Side-chain changes in a helical minibinder against a cyanobacterial potassium channel family protein

The site on this target, a potassium channel family protein from Cyanophyceae, poses a problem of mixed chemistry. Leucines and alanines on its helices offer nonpolar surface, but among and around them lie hydroxyl groups, a histidine and charges of both signs. A binder has to cover the nonpolar part without burying polar groups unpaired. Every structure and effect on binding described here is a computed estimate, plausible but never measured.

Target sequence: MYVLIGGGGLVGLSLSQKLLELGHTVAVIDIDPNACRYAREKIGAMAFEGSAVSTEVLLEAGIRKANSLVAALRSDALNLAMVTLAKHYGVPHIISRMRHPDFAEPLRLAGVTIAKFSASLLSAATKELALRIPASNNTS

Starting binder sequence: MSRRRRLRRRLRRIIRRYARLQERYVVSLARQGLSEEEMSRRVHRFFRRLYRSYGRELFRVFAE

Modelled complex:
């Protein structure tokens, strides 16, 4: 399944590595060319250099073909924007990081799964994607 | 139609309307090529306003 990840920081890269190990196709979107290079060279993910909240960059990254999207940016406002765009483009499974609880209701209004303040985004996203993506063994 | 069912229908309508407002605003901004800093500022400001309006709509539902 094709998974788009917004943000190539430590959280986004750790998630990318885990999803690749589970057999998904993964792309990272980040404005920092060093983050994109690391994603390609050290993690083995695809990477698109640019803003994760730019329609041009998202379309270039194939958001219309994405099965899942994870917004893992450091800004809750940018994550909210990214998931709103993902919903607009019809991405069926959308997960957002949330750092400040003030964004809980705006993110619920966007209709996406929230990685809550007490859970790591990696753990929540791995569990949600494994449950939503058919596999030969549902215990993974 | 029961009171509970009418309430749920009203809430779904409010949620859909505000989700549509959010979508239109974010899509419009995302086409402008704004920096992430500018996008973050505008989105944060818009959502403060949107959340206040959404809260008023919910209050009206409870007042009936």
């Amino acid at each position: 399944m094709y998974v788009l990840i917004g943000g190539g920081g430590l959280v986004g890269l750790s998630l990318s590595q885990k999803l690749l190990e589970l057999g998904h196709t993964v792309a990272v979107i980040d404005i920092d060319p060093n983050a994109c290079r690391y994603a390609r060279e050290k993690i083995g993910a695809m990477a698109f250099e640019g803003s994760a909240v730019s329609t041009e960059v998202l379309l270039e990254a194939g958001i219309r073909k994405a099965n899942s999207l994870v917004a893992a940016l450091r800004s809750d406002a940018l994550n909210l924007a990214m998931v709103t765009l993902a919903k607009h483009y019809g991405v069926p499974h959308i997960i957002s990081r949330m750092r400040h609880p003030d964004f809980a209701e705006p993110l619920r209004l966007a209709g996406v799964t929230i990685a809550k303040f007490s859970a790591s985004l990696l753990s929540a996203a791995t569990k949600e994607l494994a449950l939503r993506i058919p596999a030969s063994n549902n215990t993974s | 139609m029961s009171r509970r069912r009418r309430l749920r229908r009203r809430l779904r309508r409010i949620i859909r309307r505000y989700a549509r407002l959010q979508e239109r605003y974010v899509v419009s901004l995302a086409r402008q090529g704004l920096s992430e800093e500018e996008m973050s500022r505008r989105v944060h400001r818009f959502f403060r306003r949107l959340y206040r309006s959404y809260g008023r709509e919910l209050f009206r539902v409870f007042a009936e």

The 64-residue binder meets the target with two helices. On the first, I15 and Y18 touch the target's L109, Q22 and E23 hydrogen bond to its T84 and H88, and V26, V27 and A30 gather around its L85. On the second, E36 and S40 hydrogen bond to the target's loop residues S51 and S75, while M39, V43, H44, F47, Y51 and Y54 follow the surface from its L78 to its L109. Each candidate is made from the running best, initially this design, and all changes are in the binder.

The first candidate combines V to S at position 27, S to A at 40, F to Y at 47 and Y to W at 54, and is predicted to bind far worse. It has no reliable modelled placement, so its contacts are unknown. The changes remove a nonpolar group from beside the target's L85 and H88, delete the hydroxyl that bonds to its S75, and enlarge the rings near its L80 and L109. Any of these could contribute.

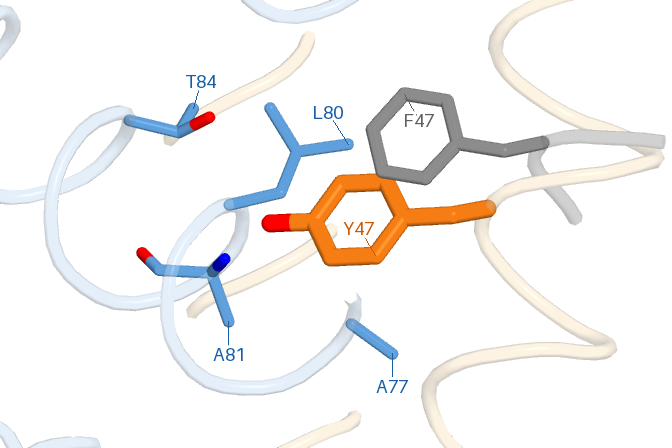
F to Y at position 47 near the target's A77, L80, A81 and T84, with the old side chain gray, the new one orange and target residues blue. In every panel, a dashed line is a polar contact in that particular model; some don't hold up in repeat predictions, and the text doesn't count them.

Changing I to A at position 15 and V to W at 26 is predicted to destabilize the complex greatly, again leaving its arrangement uncertain. The original valine sits against the target's A81, T84 and L85, where an indole may not fit, although alanine also offers the target's L109 less surface than isoleucine does.

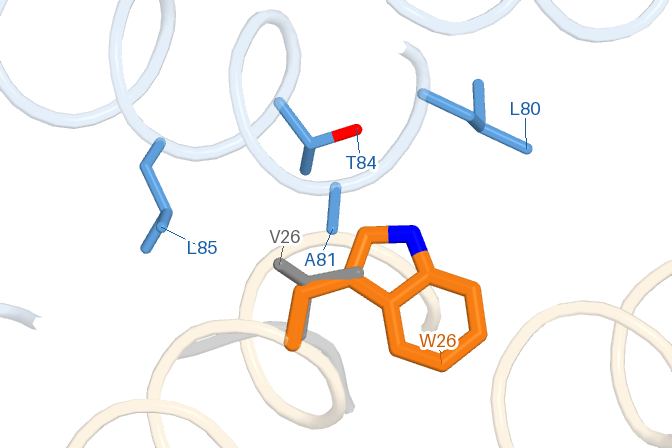
V to W at position 26, shown with the target's L80, A81, T84 and L85.

With Q to V at position 22 alone, predicted binding is about the same, and the starting design is kept. Nonpolar contact with the target's T84 replaces the hydrogen bond, while the binder's Y18 and V27 lose touch with the target's L109 and L85. That hydrogen bond appears dispensable.

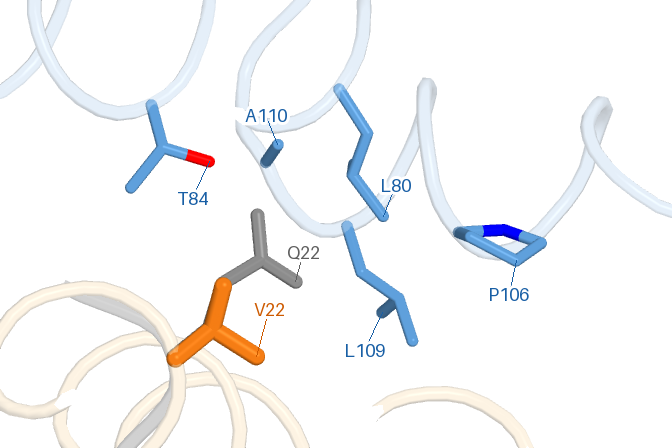
Q to V at position 22, among the target's L80, T84, P106, L109 and A110.

Q to L at position 22 with Y to E at 51 also leaves predicted binding essentially unchanged and is not retained. Leucine reaches the target's L80 instead of bonding to T84. Glutamate finds no lasting partner where tyrosine lay against the target's E105, and the binder's Y18 leaves the target's L109. Both changes may be tolerated, or their effects may cancel.

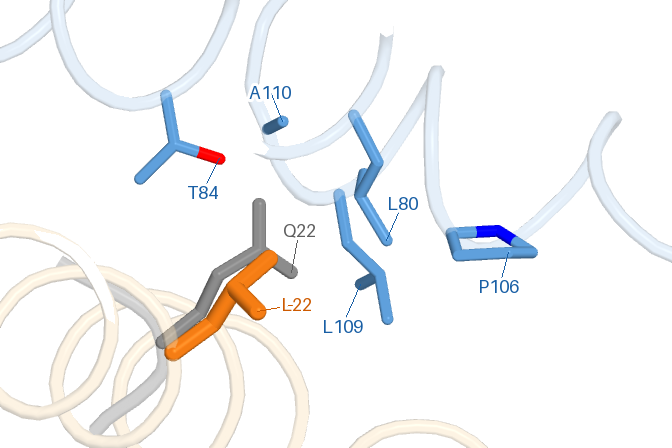
Q to L at position 22, with the target's L80, T84, P106, L109 and A110.

A candidate carrying I to T at position 15 and E to F at 23 is predicted to bind worse. Threonine only grazes the target's R108 and L109, and phenylalanine rests on its T84 and H88 but cannot hydrogen bond to the histidine. The binder's Q22 switches from the target's T84 to the backbone of P106, and contacts made by the binder's Y18 and V27 lapse. A generally looser first helix may be the cost.

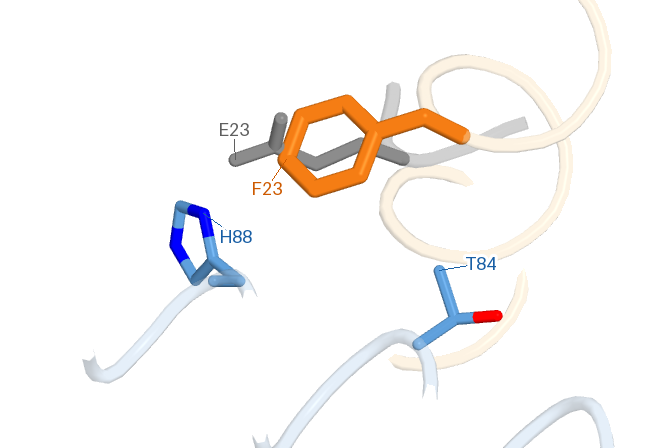
E to F at position 23, beside the target's T84 and H88.

F to W at position 47 neither stabilizes nor destabilizes the predicted complex appreciably, and is set aside. The larger ring keeps the target's L80 and adds its D102 and P106, while the binder's Q22 loses its bond to the target's T84. There seems to be room for bulk here, but no net reward.

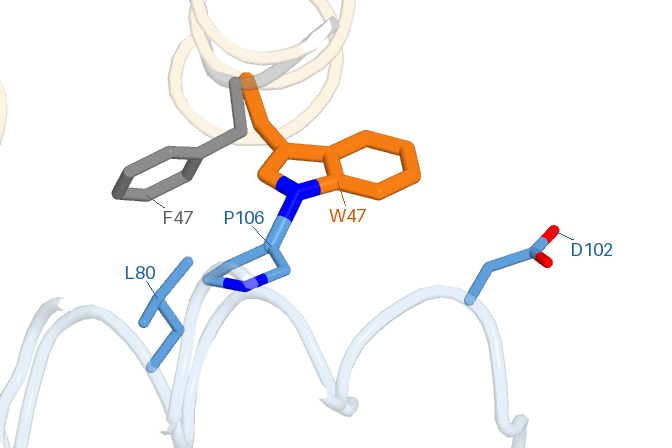
F to W at position 47, with the target's L80, D102 and P106.

The combination of E to L at position 23, V to L at 26, E to Y at 36 and V to G at 43 is predicted to bind far worse, with no dependable docked structure. It replaces the carboxylates that bond to the target's H88 and S51, enlarges the residue facing its A81, and removes the side chain covering its A77. Glycine also tends to weaken helices. These possible causes cannot be separated.

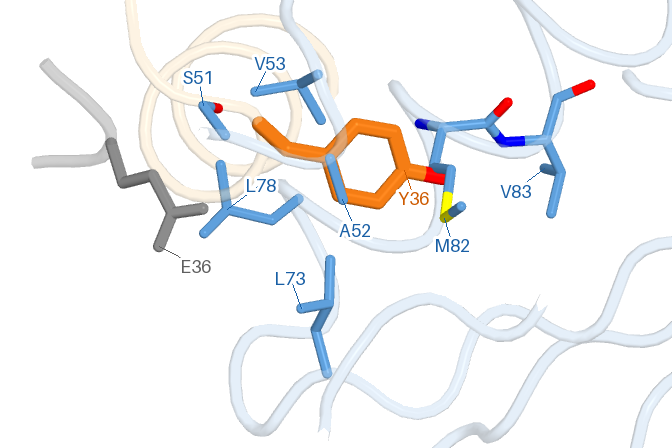
E to Y at position 36, overlaid on the earlier design's pose, near the target's S51, A52, V53 and L78.

I to R at position 15 together with E to D at 36 is predicted to stabilize the complex, and this candidate becomes the running best. Arginine, whose stem is nonpolar, still lies against the target's L109. Aspartate keeps the hydrogen bond to the target's S51 and the contact with its L78, but no longer reaches its I31. A shorter side chain may make the same bond with less loss of freedom, though neither change is tested alone.

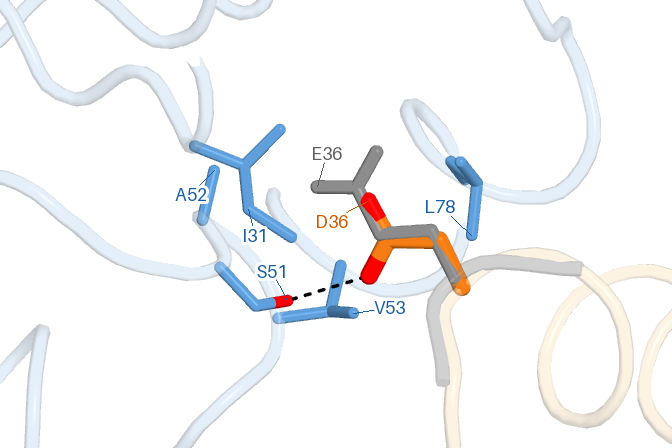
E to D at position 36, with the target's I31, S51, A52, V53 and L78.

For E to R at position 23, the prediction is no real change in binding, so glutamate stays. Arginine lies along the target's T84 and H88 without the former hydrogen bond, and the binder's R15 comes close to the like-charged R108 of the target. Tolerance of a charge reversal suggests that the bond to H88 is not essential.

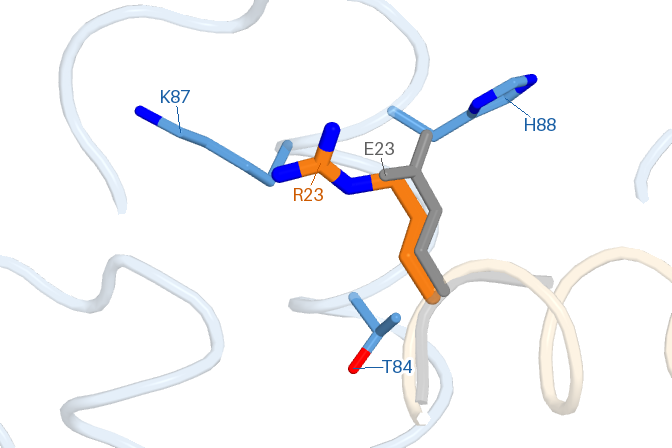
E to R at position 23, near the target's T84, K87 and H88.

The single change Y to M at position 51 is predicted to bind better and is carried forward. Methionine touches the target's E105 and P106, as tyrosine does in the running best, and the binder's Y54 loses contact with the target's L109. The contacts do not explain the gain; a flexible nonpolar chain may simply fit this surface better than a rigid ring.

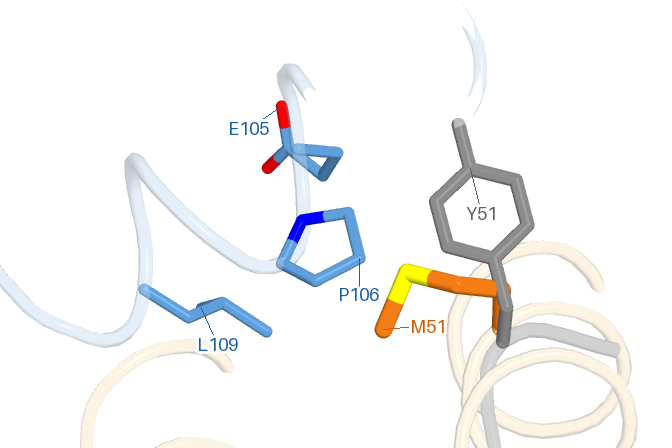
Y to M at position 51, against the target's E105, P106 and L109.

R to V at position 15, Q to D at 22, A to K at 30 and S to D at 40 are together predicted to destabilize the complex severely. No trustworthy binding arrangement emerges. In the running best, the last three positions adjoin the target's P106, L85 and L78 respectively, so the cost of placing charges against nonpolar surface is a plausible cause. The serine that bonds to the target's S75 is also gone.

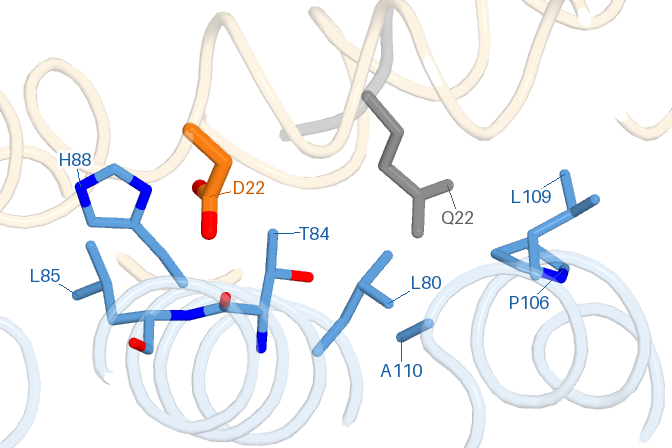
Q to D at position 22, overlaid on the earlier design's pose, with the target's L80, T84, P106 and L109.

Much worse binding is predicted for V to M at position 26, V to D at 27, M to F at 39 and M to F at 51. M26 trades the target's L85 for L80, and D27 only brushes its L85 and H88, where valine sat against the histidine. F39 adds the target's A81, and both F51 and the binder's Y54 gain its L109. The added contacts evidently do not compensate, perhaps because L85 is poorly covered and has a charge beside it.

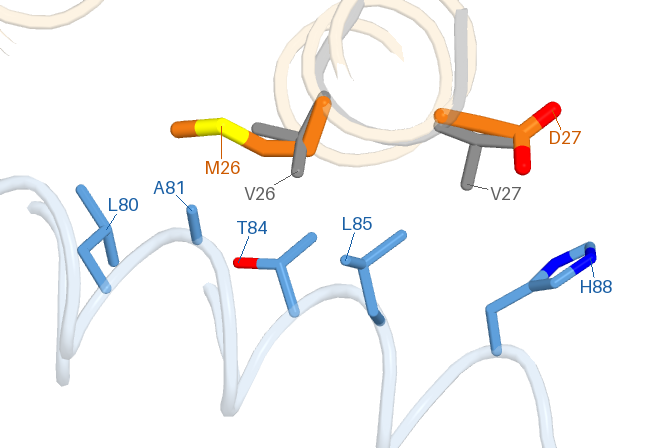
V to M at position 26 and V to D at 27, with the target's L80, A81, T84, L85 and H88.

The candidate with A to S at position 19, A to I at 30, D to Y at 36 and F to M at 47 is predicted to bind worse. S19 hydrogen bonds to the backbone of the target's L109, and I30 touches its A81 as well as L85. Y36 exchanges the bond to the target's S51 for one to the A52 backbone, and M47 keeps its F103 and P106 but not D102. Meanwhile the binder's E23 and V27 pull away from the target's H88, and V26 from L85, suggesting that the added bulk displaces the first helix.

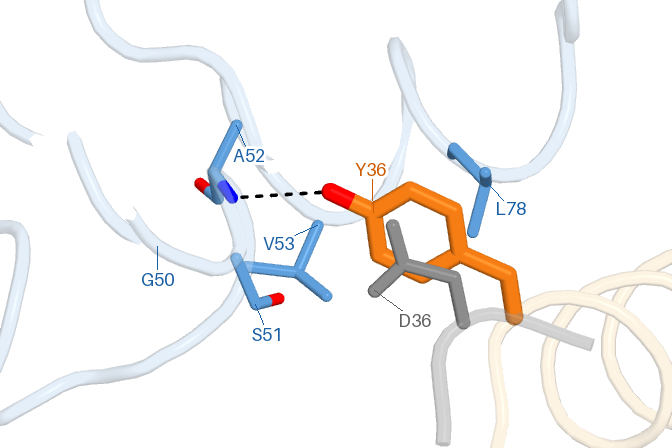
D to Y at position 36, with the target's G50, S51, A52, V53 and L78.

A to F at position 19, Q to L at 22, R to E at 31 and F to S at 47 are jointly predicted to stabilize the complex, giving a new running best. Where alanine touched only the target's L109, F19 spans its T84, K87, L109 and A110. L22 gives up the bond to the target's P106 backbone and, like S47, makes only marginal contact. E31 settles against the target's T55, which arginine only skimmed. The binder's A30 regains a backbone hydrogen bond to T55, and its Y54 returns to the target's L109. The broad nonpolar contact of F19 is an attractive explanation, but it is not isolated.

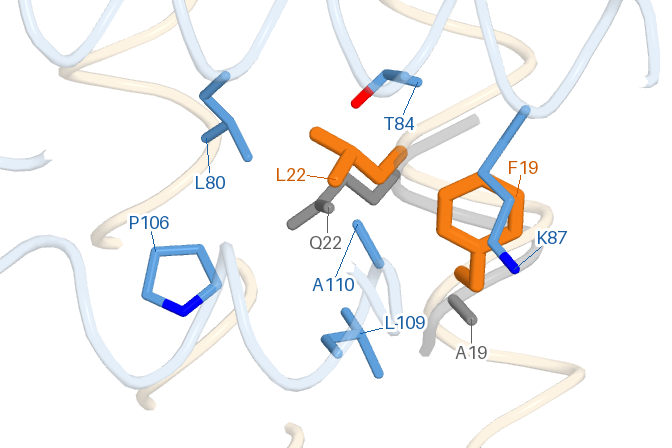
A to F at position 19 and Q to L at 22, among the target's L80, T84, K87, P106, L109 and A110.

Replacing A with G at position 30 and E with S at 31 is predicted to make little difference to binding, and the running best stands. Glycine keeps the backbone bond and bonds further to the target's T55, but loses its L85, which the binder's V27 picks up. Serine hardly reaches T55. The link to this threonine seems to rely mainly on the backbone.

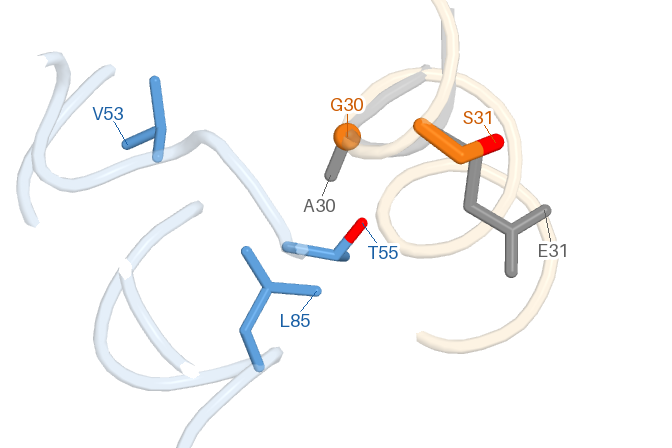
A to G at position 30 and E to S at 31, near the target's V53, T55 and L85.

D to E at position 36, V to L at 43, M to E at 51 and Y to R at 54 give a candidate predicted to bind worse. E36 retains the bond to the target's S51, and L43 adds its A81 to A77 and L80. R54 forms a salt bridge with the target's E105, but the binder's E51 puts a like charge beside that residue, and both positions lose the target's L109. Repulsion and lost nonpolar contact may outweigh the bridge. Glutamate at 51 was tolerated earlier, but there it replaced tyrosine and stayed clear of the target.

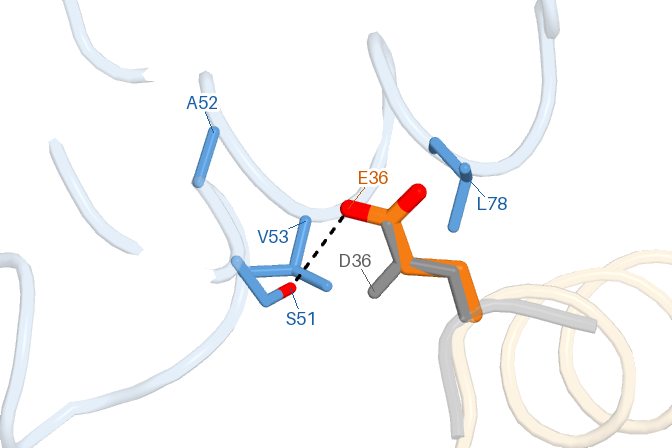
D to E at position 36, beside the target's S51, A52, V53 and L78.

With F to D at position 19, V to F at 26, E to Q at 31 and M to S at 51, the complex is predicted to be strongly destabilized. D19 swaps the ring's broad contact for a salt bridge to the target's K87, and F26 shifts from its L85 toward L80. Q31 has no stable partner, and the new serine scarcely reaches the target's E105 and P106. The binder's R15 bonds to the target's R108 backbone and its L22 and L50 meet the target's L109, but the hydrogen bonds to the target's T55 and S75 disappear. The pattern suggests a shifted binder that has given up useful nonpolar packing.

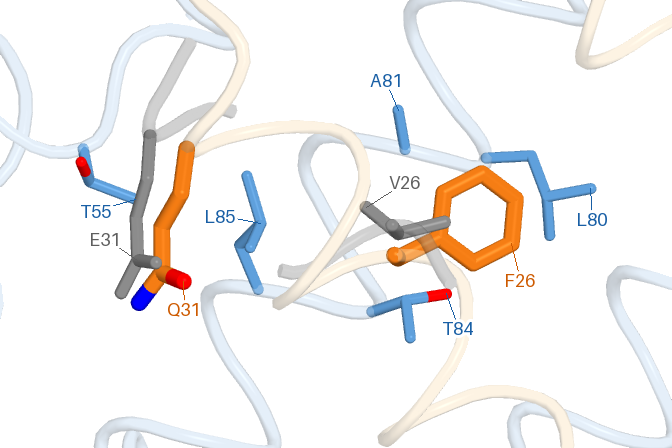
V to F at position 26 and E to Q at 31, with the target's T55, L80, A81, T84 and L85.

The best design overall carries R15, F19, L22, E31, D36, S47 and M51. It is predicted to bind far better than the starting design, with a confidently modelled interface.

Final binder sequence: MSRRRRLRRRLRRIRRRYFRLLERYVVSLAEQGLSDEEMSRRVHRFSRRLMRSYGRELFRVFAE

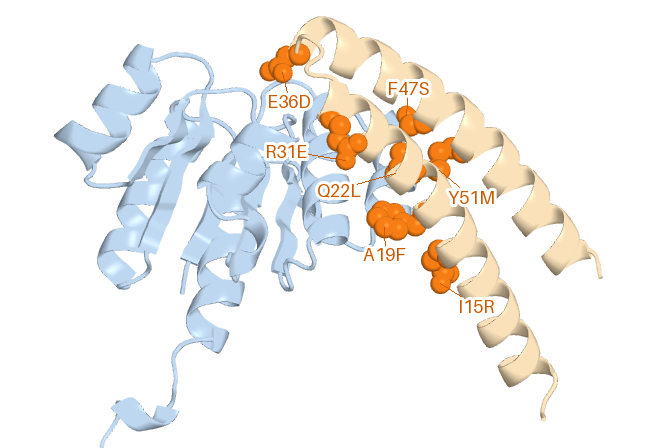
The whole final complex, with the target pale blue, the binder pale orange and side chains that differ from the start as orange spheres.

The predictions favor nonpolar coverage of this target, held in register by hydrogen bonds at its loops and at T55. On the binder's first helix, that means an aromatic ring at 19 across the target's T84, K87, L109 and A110, valines at 26 and 27 by its L85 and H88, and a small residue at 30 whose backbone can reach its T55. On the second, it means aspartate at 36 and serine at 40 for the target's S51 and S75, M39 and V43 over its V53, A77, L78 and L80, and H44 on its F103. Methionine suits position 51 against the target's E105, P106 and L109, with the binder's Y18 and Y54 also covering L109. Only the gain from methionine is established by a single change, and positions 22, 23 and 47 accept varied side chains.

The predictions disfavor anything larger than valine at 26, polar residues at 27, bulk at 30, tyrosine at 36 and loss of serine at 40, although each was tried only alongside other changes. They also argue against pressing an acid onto the target's E105, or giving up nonpolar contact to gain a salt bridge.